Mutations in a nanobody modelled against a Capnocytophaga PepSY domain-containing protein

The starting design is a 124-residue nanobody (VHH) that sits across strands and adjoining loops of a PepSY domain-containing protein from Capnocytophaga, using all three CDRs and part of its framework. All structures and binding outcomes described here come from computation rather than experiment.

Target sequence, possibly one domain of the protein: MDYNSTKKHTQKWQWEIMRKSKYLKTLILVMCLFLISCKTMSYKQIQAISCTCNDTILQADKKLPIPPPGRIKNDSLDISVSNWYREKGNEGYLKYIDNLKTNERKMIYYDLGGNIKESLLSIPYEFIGRKFSFDESGNIKEIINHDEGWNICAFQALAIAKKRAGNNYYKEDVLDPLWQIRKTKLKDKDIWVVHYSNKKYKTISLYIDRNTGKIVKRVKH

Starting binder sequence: QVQLVESGGGLVQTGDSLRLSCAASGRTIFINAMGWFRQAPGKERELVAAIDWSLGNAYYADFAKGRFTISRDNAKNMLYLRMSSLKPEDTAVYYCAASLRRTIIQTVEDVNYWGQGTQVTVSS

Structure prediction before any mutation:
């Protein structure tokens, strides 16, 4: 038997195994990068999402007619006034202006005479934008910015969560508020959490860094 | 799905107090508002009190102001209604209600889930 021919054949076979292994490693890397790209947003994509919110005070909102107007609802807006009452002598009217397209709720507190006291904006479960407090003359007395310290806004956090979920979320008709966005703590750090239901009706919680928008924790309940 | 179970109803005398409880279970993380309604025989179901589950704002029907107090325990998923100075006209079935879409409940159209109700009877 020719030892040189056998040795040459063994080296060729080893070289082809190494080449196939490199190809497999490259293919695995490309698949991992593709999978990451399908479920994450780049910084550029996050920055393209508007954080503008409708916290403005209209001149018409500074005085509530008494008796208050009835509920007005269409496919874009739901405007209502209710009594608010915390205790005897601490009561008035609360106007809700619900934007049904954005899920923003403007809340305007009035005294019993219909004079504006306070205005703030929320999405389901969290305040966003500016809170305005008013003096007895209806002039702005104080502004508190609920967005202070949150480089990633609620709308960006929602988009990040939706990208991560892909098509794997349970959607009932007319239940858009089932995406719950909250400010919370994780290991003593302020963070976004977004709750939704997957297609198997399990609650998913995504924890999103308020500065970078990275998903740092995922909980399936 | 959200399940609501009321308790604490019963027969009481005029002037008595009573505390109703409502236990929420299931997909409770998605509850946006809760409230109490009542329905007397031959009458339509009417709001008693409501609370914003997230923000804690509460409001009351005129007949309930100063007599009834709505409260919540988010850790236990419990809603309460303390009723004091009860009158015969408060006799009704009391229903727990939850909304997934509204941050406050004002009418029956705002409600996504109802409990089975608990009877309150106030004798003269």
């Amino acid at each position: 038997m020719d030892y040189n021919s056998t040795k040459k054949h063994t080296q060729k076979w080893q070289w082809e195994i190494m080449r196939k292994s490199k190809y497999l490693k490259t293919l695995i890397l490309v698949m991992c990068l593709f999978l990451i790209s399908c479920k994450t947003m780049s910084y550029k994509q996050i920055q393209a999402i508007s954080c503008t919110c409708n916290d403005t005070i209209l001149q018409a909102d500074k005085k509530l007619p008494i008796p208050p107007p009835g509920r007005i609802k269409n496919d874009s807006l739901d405007i209502s006034v209710s009594n608010w009452y915390r205790e005897k002598g601490n009561e008035g009217y609360l106007k809700y202006i619900d934007n049904l397209k954005t899920n923003e709720r403007k809340m305007i507190y009035y005294d019993l005479g219909g004079n504006i006291k306070e205005s703030l904006l929320s999405i389901p479960y969290e305040f966003i934008g500016r809170k305005f407090s008013f003096d007895e003359s209806g002039n702005i007395k104080e502004i508190i910015n609920h967005d202070e310290g949150w480089n990633i806004c609620a709308f960006q956090a929602l988009a990040i969560a939706k990208k991560r979920a892909g098509n794997n979320y349970y959607k009932e008709d007319v239940l858009d508020p089932l995406w719950q966005i909250r400010k919370t703590k994780l290991k003593d750090k302020d963070i976004w959490v977004v709750h939704y239901s997957n297609k198997k009706y399990k609650t998913i919680s995504l924890y999103i860094d308020r500065n970078t928008g990275k998903i740092v924790k995922r909980v399936k309940h | 799905q959200v399940q609501l179970v009321e308790s604490g109803g019963g027969l009481v005398q005029t002037g008595d107090s009573l505390r109703l409880s409502c236990a929420a279970s299931g997909r409770t993380i998605f509850i946006n508002a809760m409230g109490w309604f009542r329905q007397a025989p031959g009458k339509e179901r009417e709001l008693v009190a409501a609370i914003d589950w997230s923000l804690g704002n509460a409001y009351y029907a005129d007949f309930a102001k100063g007599r009834f107090t709505i409260s919540r325990d988010n850790a236990k998923n419990m809603l309460y209604l303390r009723m004091s100075s009860l009158k015969p006209e408060d006799t009704a079935v009391y229903y727990c209600a939850a909304s997934l879409r509204r941050t406050i409940i004002q009418t029956v159209e705002d409600v996504n889930y109802w409990g089975q109700g608990t009877q309150v009877t106030v004798s003269s």

Numbering is sequential along each chain and follows no antibody scheme. In CDR1, binder Arg27 hydrogen-bonds to target Ser197 and Tyr201, while binder Phe30 lies against target Gln180, His195, Tyr196 and Thr203. In CDR2, binder Ser54 and Leu55 meet the target loop carrying Tyr125 and Phe127. In CDR3, binder Ile104 rests on target Tyr96 and Arg105, and binder Arg102 and Asp110 form salt bridges with target Asp78 and Arg71, respectively. Each variant is built on, and compared with, the best design so far, called the incumbent.

1. R27L+N32I+Y59S leaves predicted affinity about the same. In CDR1, binder Leu27 cannot make the arginine's hydrogen bonds to target Ser197 and Tyr201, and binder Ile32 packs against target Pro124 and Tyr125 without the earlier backbone hydrogen bond. In CDR2, the small Ser59 only grazes target Ser82, where the tyrosine rested. The lost contacts seem dispensable, or are offset by gains such as a backbone hydrogen bond from binder Tyr60 to target Asn83. The starting design remains the incumbent.

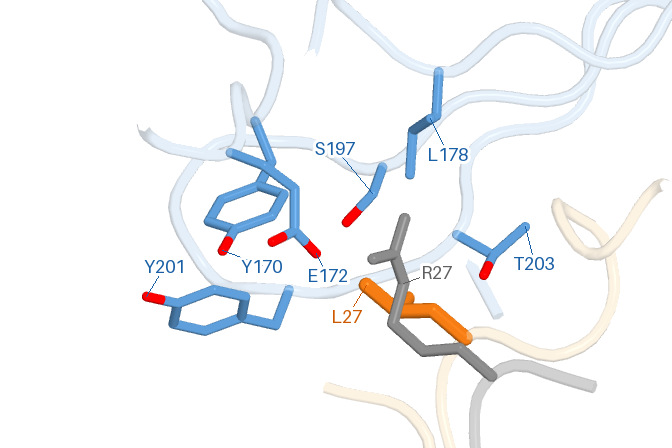
R27L near target Ser197, Tyr201 and Thr203, with the old side chain in gray, the new one in orange and target residues in blue. Dashes in these pictures mark polar contacts in a single prediction; the description keeps to bonds found in a majority of the models.

2. With T103V, predicted affinity is essentially unchanged. Valine keeps the branched shape of this CDR3 threonine but lacks its hydroxyl, and the hydrogen bond to target Arg105 disappears. Elsewhere, binder Arg27 gains a hydrogen bond to target Thr203, while binder Ser54 loses its bond to the backbone of target Tyr125. The threonine hydroxyl appears to add little overall, and the mutation is not kept.

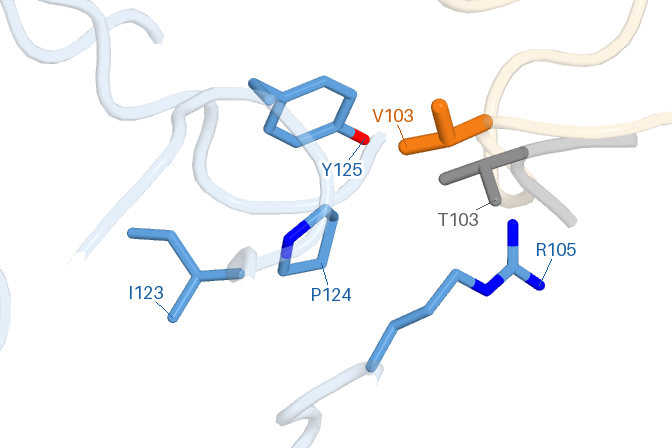
T103V beside target Arg105, Ile123, Pro124 and Tyr125.

3. Predicted affinity falls with F30Y+S54T+I104L. The variant cannot be placed reliably on the target, so its contacts are unknown. An added hydroxyl may fit poorly where binder Phe30 meets target His195 and Tyr196. Altered branching could equally disturb binder position 54 against target Tyr125, or position 104 against target Tyr96.

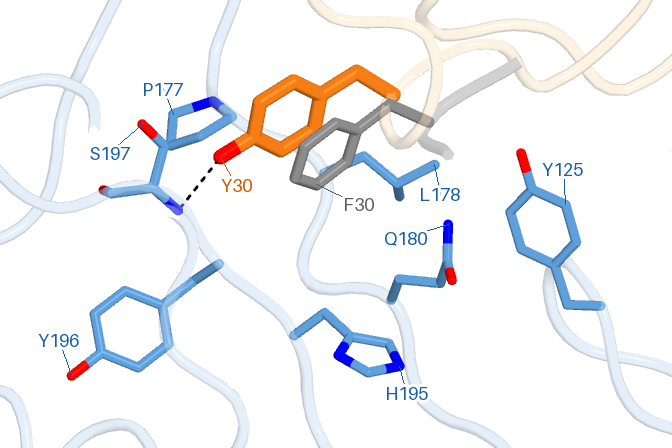
F30Y among target Tyr125, Leu178, Gln180, His195 and Tyr196.

4. For F30H+R101V, predicted affinity falls sharply. No dependable binding arrangement emerges. Histidine puts a smaller, more polar ring in the site held by binder Phe30, and valine lacks the reach that brings the CDR3 residue Arg101 to target Val174. Loss of packing is plausible at either position, but the two effects cannot be separated.

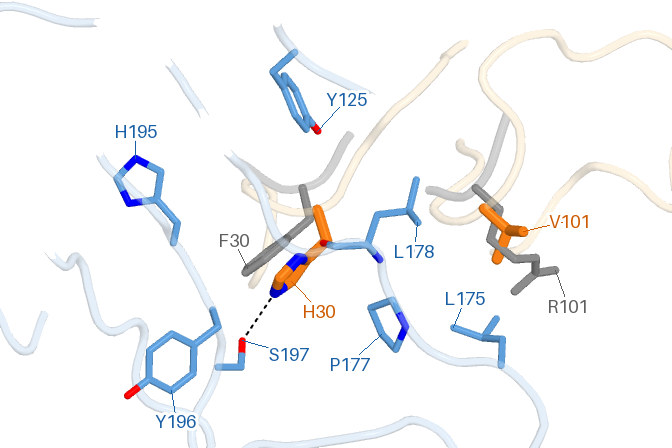
F30H+R101V with target Tyr125, Leu175, Leu178, His195 and Tyr196.

5. I104R produces no clear change in predicted affinity. The CDR3 arginine still lies on target Tyr96 and adds a hydrogen bond to target Ser80, but gives up the packing against target Arg105, which now forms a salt bridge with binder Asp52. Binder Tyr59 and Asp62 lose contacts with target Ser82 and Asn83, respectively. Gains and losses apparently cancel, and the incumbent stands.

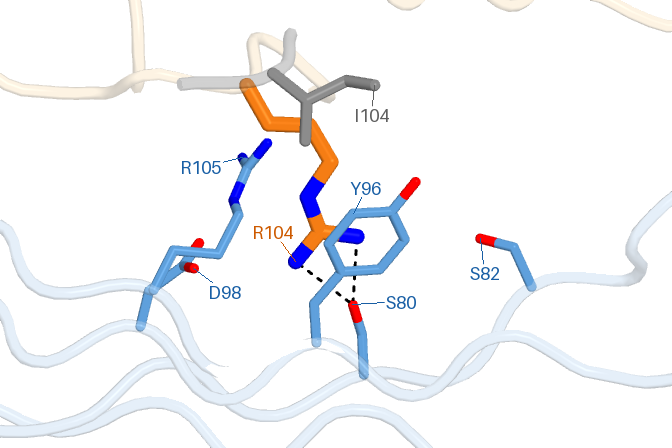
I104R near target Ser80, Tyr96, Asp98 and Arg105.

6. With N32Q+L100K, predicted affinity falls. The modelled complex is too uncertain to show why. In the incumbent, binder Asn32 of CDR1 sits against target Tyr125, and binder Leu100 of CDR3 against target Leu175. The longer glutamine might crowd the first site, while a charged lysine may suit the second, hydrophobic one poorly.

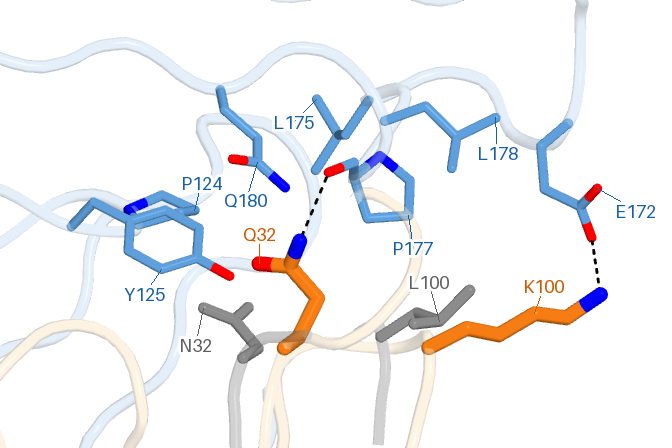
N32Q+L100K with target Pro124, Tyr125, Glu172 and Leu175.

7. Predicted affinity holds roughly steady with A58W. Binder Ala58, in CDR2, only brushes target Trp84 and Tyr85, whereas the much larger tryptophan reaches target Arg86. Aromatic rings often pair well with arginine, but this contact brings no evident benefit, and alanine is retained.

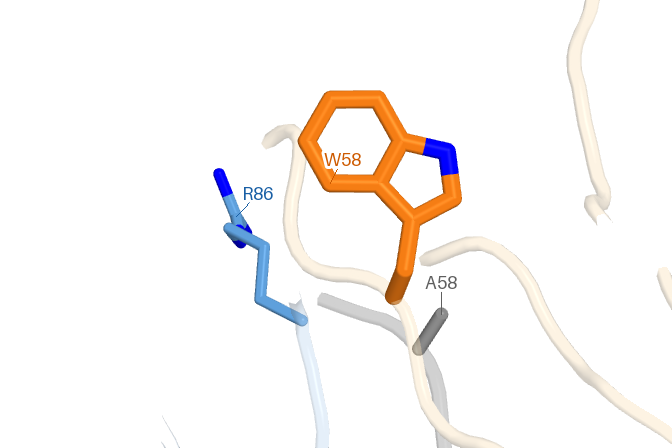
A58W beside target Arg86.

8. R27T+S54T makes predicted affinity fall. The variant has no trustworthy placement. Threonine is probably too short to replace binder Arg27 against target Ser197 and Tyr201, although variant 1 loses those hydrogen bonds without net cost. S54T, shared with variant 3, is therefore a suspect: a branch close to the backbone may be awkward beside target Tyr125. Neither variant isolates it.

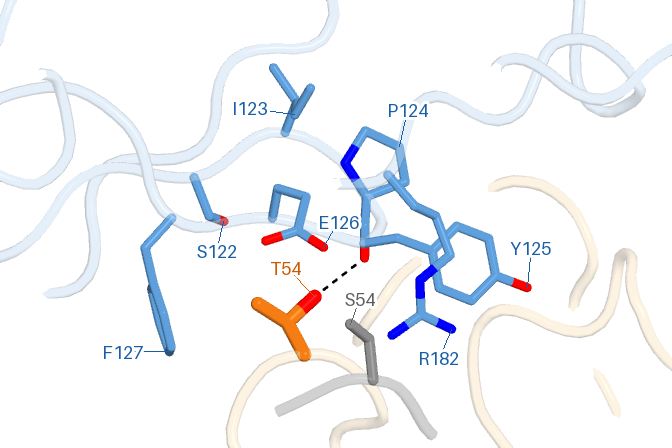
S54T near target Tyr125, Glu126, Phe127 and Arg182.

9. With S54Y+R102Y, predicted affinity rises. Binder Tyr54 trades the serine's hydrogen bond to the target backbone for a ring lying against target Tyr125 and Arg182. In CDR3, the original Arg102 pairs with target Asp78 but also sits near the positive charges of target Arg71 and Lys73. Its replacement packs against target Arg105, Ile123 and Pro124 and hydrogen-bonds to target Ser122. Aromatic packing and relief of charge repulsion probably outweigh the loss of the salt bridge and of the bond from binder Thr103 to target Arg105. Both mutations pass into the new incumbent, with their separate contributions unresolved.

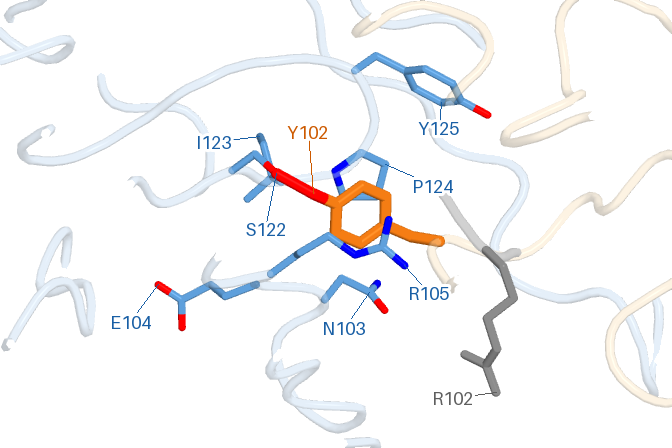
R102Y among target Arg105, Ser122, Ile123 and Pro124.

10. Predicted affinity falls for Y54V+I104V. Binder Val54 still touches target Tyr125 but no longer reaches target Arg182, while binder Val104 keeps the contact with target Tyr96. Packing on target Tyr201 and hydrogen bonds to target Ser82 and Asn83 are also lost. The missing ring at position 54 is a likely cause, though shortening both side chains may contribute.

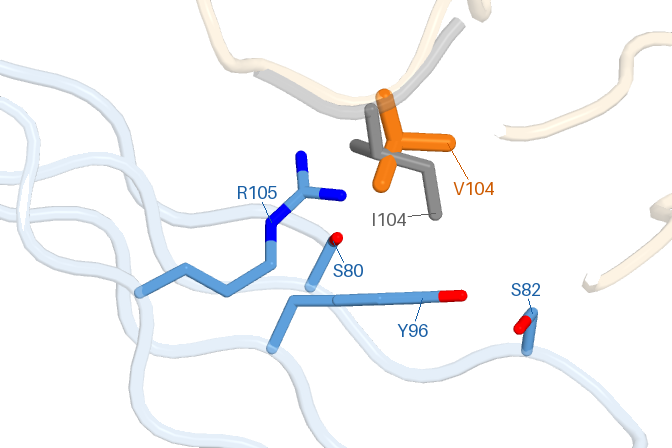
I104V near target Ser80, Ser82, Tyr96 and Arg105.

11. R27V+F30V+Q106Y brings a large fall in predicted affinity. The binder has no well-defined position on the target. Short valines replace the CDR1 side chains that reach target Tyr201, Gln180 and Tyr196, and a bulky ring replaces the CDR3 glutamine that hydrogen-bonds to target Ser82. As in variants 3 and 4, removing binder Phe30 accompanies a decline, which suggests that its ring matters without proving it.

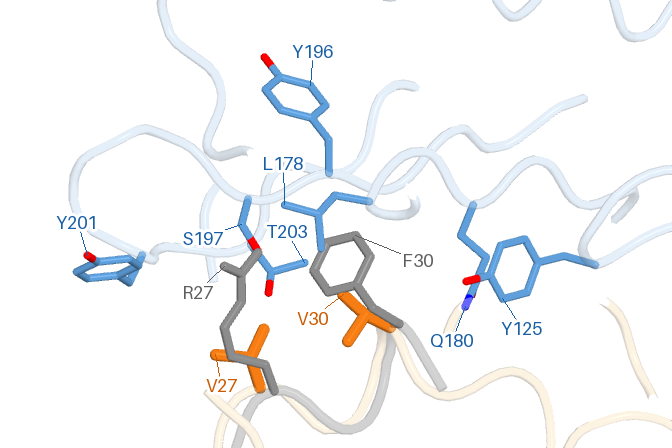
R27V+F30V with target Gln180, Tyr196, Ser197 and Tyr201.

12. For N57P+Y102F+I105F, predicted affinity rises sharply. In CDR2, binder Pro57 exchanges a hydrogen bond to target Tyr109 for nonpolar contact with target Met107, and may also stiffen its loop. Binder Phe102 loses the hydrogen bond to target Ser122, but keeps the tyrosine's packing partners and adds target Asn103 and Glu104. Binder position 105, in CDR3, makes no consistent target contact with either side chain. Binder Leu55 and Ile104 gain packing on target Glu126 and Ser80, respectively. A closer fit seems to be worth more here than the lost hydrogen bonds, although no single mutation can be credited. All three are carried forward.

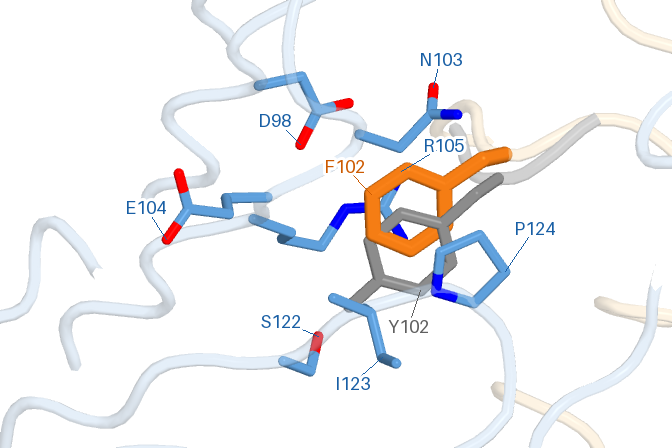
Y102F among target Asn103, Glu104, Arg105, Ser122, Ile123 and Pro124.

13. Predicted affinity rises with Y54W. The CDR2 tryptophan meets the same target residues as the tyrosine, Tyr125 and Arg182, and its broader ring system probably covers them more fully. Binder Tyr59 also gains contact with target Tyr96, and the backbone of binder Tyr60 gains a hydrogen bond to target Asn83. As the only mutation, Y54W accounts for the improvement, and it joins the incumbent.

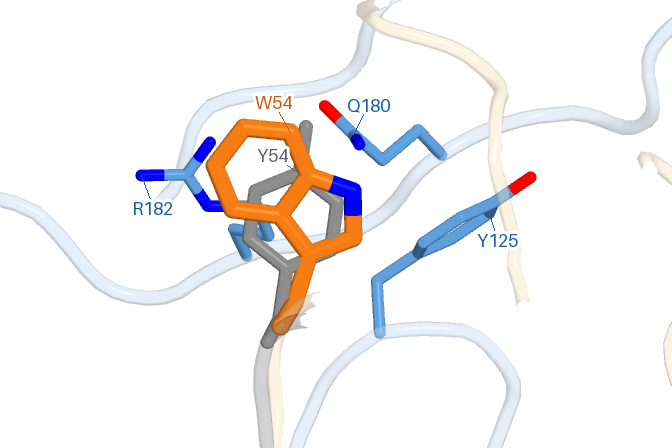
Y54W beside target Tyr125, Gln180 and Arg182.

14. With R27L+D52F+T103Q, predicted affinity falls steeply. No reliable complex is obtained. In the incumbent, binder Asp52 of CDR2 hydrogen-bonds to target Tyr96 and forms a salt bridge with target Arg105, and phenylalanine can do neither. Because R27L is tolerated in variant 1 and position 103 accepts valine in variant 2, D52F is the leading suspect. A longer glutamine at binder position 103, whose backbone bonds to target Arg105, could also interfere.

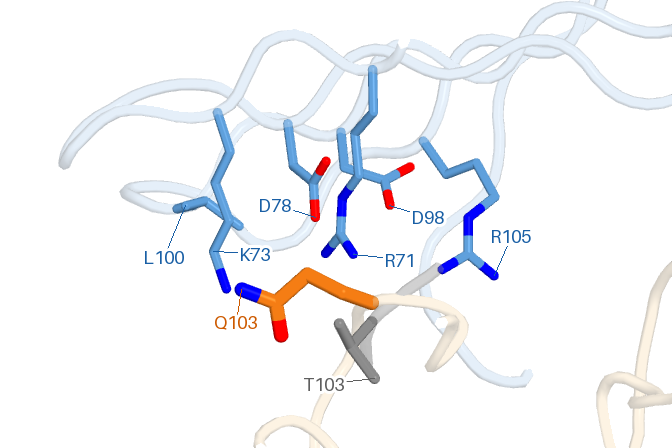
T103Q near target Arg71, Asp78, Asp98 and Arg105.

15. N32Y+W54M+P57N causes predicted affinity to fall a long way. Binder Met54 touches target Tyr125 and Glu126 but loses target Arg182, and binder Asn57 gives up target Met107 to recover its hydrogen bond with target Tyr109. Between them, binder Leu55 loses its packing on target Tyr125 and Glu126. A new hydrogen bond from binder Tyr32 to target Arg105 does not compensate. The result is consistent with CDR2 depending on close packing, although the bulkier residue in CDR1 may share the blame.

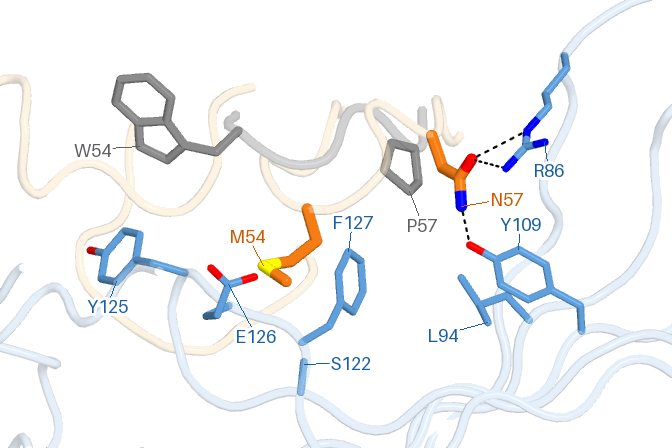
W54M+P57N, with the old binder laid onto the new pose, near target Tyr109, Tyr125, Glu126 and Phe127.

16. Predicted affinity falls sharply with L55A. Binder Leu55, in CDR2, lies across target Tyr125, Glu126 and Phe127, whereas alanine scarcely reaches the last of these. Further along the binder, Tyr59 loses its contact with target Tyr96, and Tyr60 loses its backbone hydrogen bonds to target Asn83. This single mutation suggests that the leucine both covers the target loop and helps to seat the rest of CDR2. Leucine is retained.

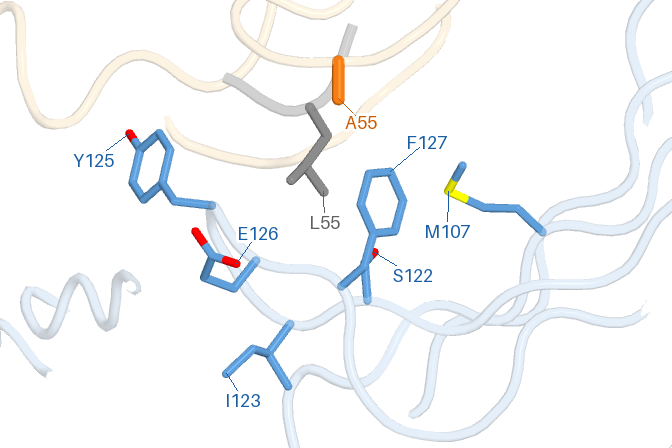
L55A among target Met107, Tyr125, Glu126 and Phe127.

The best design overall is variant 13, which carries S54W+N57P+R102F+I105F relative to the start. Its predicted affinity is far higher than that of the starting design, and its interface is modelled with confidence.

Final binder sequence: QVQLVESGGGLVQTGDSLRLSCAASGRTIFINAMGWFRQAPGKERELVAAIDWWLGPAYYADFAKGRFTISRDNAKNMLYLRMSSLKPEDTAVYYCAASLRFTIFQTVEDVNYWGQGTQVTVSS

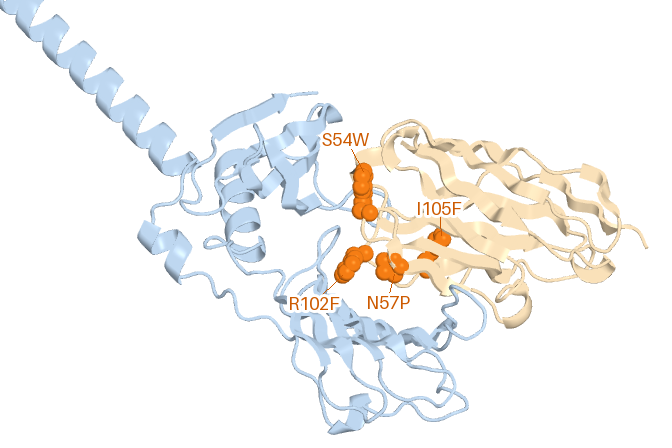
The whole final complex, with the target in pale blue, the binder in pale orange and the side chains that differ from the start as orange spheres.

For this target, the predictions favor large aromatic and aliphatic side chains around the target loop from Ile123 to Phe127. The clearest evidence, from single mutations, supports tryptophan at binder position 54, against target Tyr125 and Arg182, and leucine at position 55, across the loop. Combined mutations support proline at binder position 57, against target Met107, and an uncharged aromatic residue at position 102, against target Arg105, Ile123 and Pro124. Binder Phe105 accompanies these gains but has no established role.

The predictions also favor keeping binder Phe30 against target Leu178, Gln180, His195 and Tyr196, and the acidic binder Asp52 opposite target Arg105, although neither is tested alone. Valine at binder position 103, arginine at 104 and tryptophan at 58 are each tolerated in the starting design without benefit. The change most clearly to avoid is trimming binder Leu55 to alanine. With less certainty, the predictions disfavor threonine, valine or methionine at binder position 54, replacement of binder Phe30 or Asp52, and a positive charge at binder position 102 near target Arg71 and Lys73.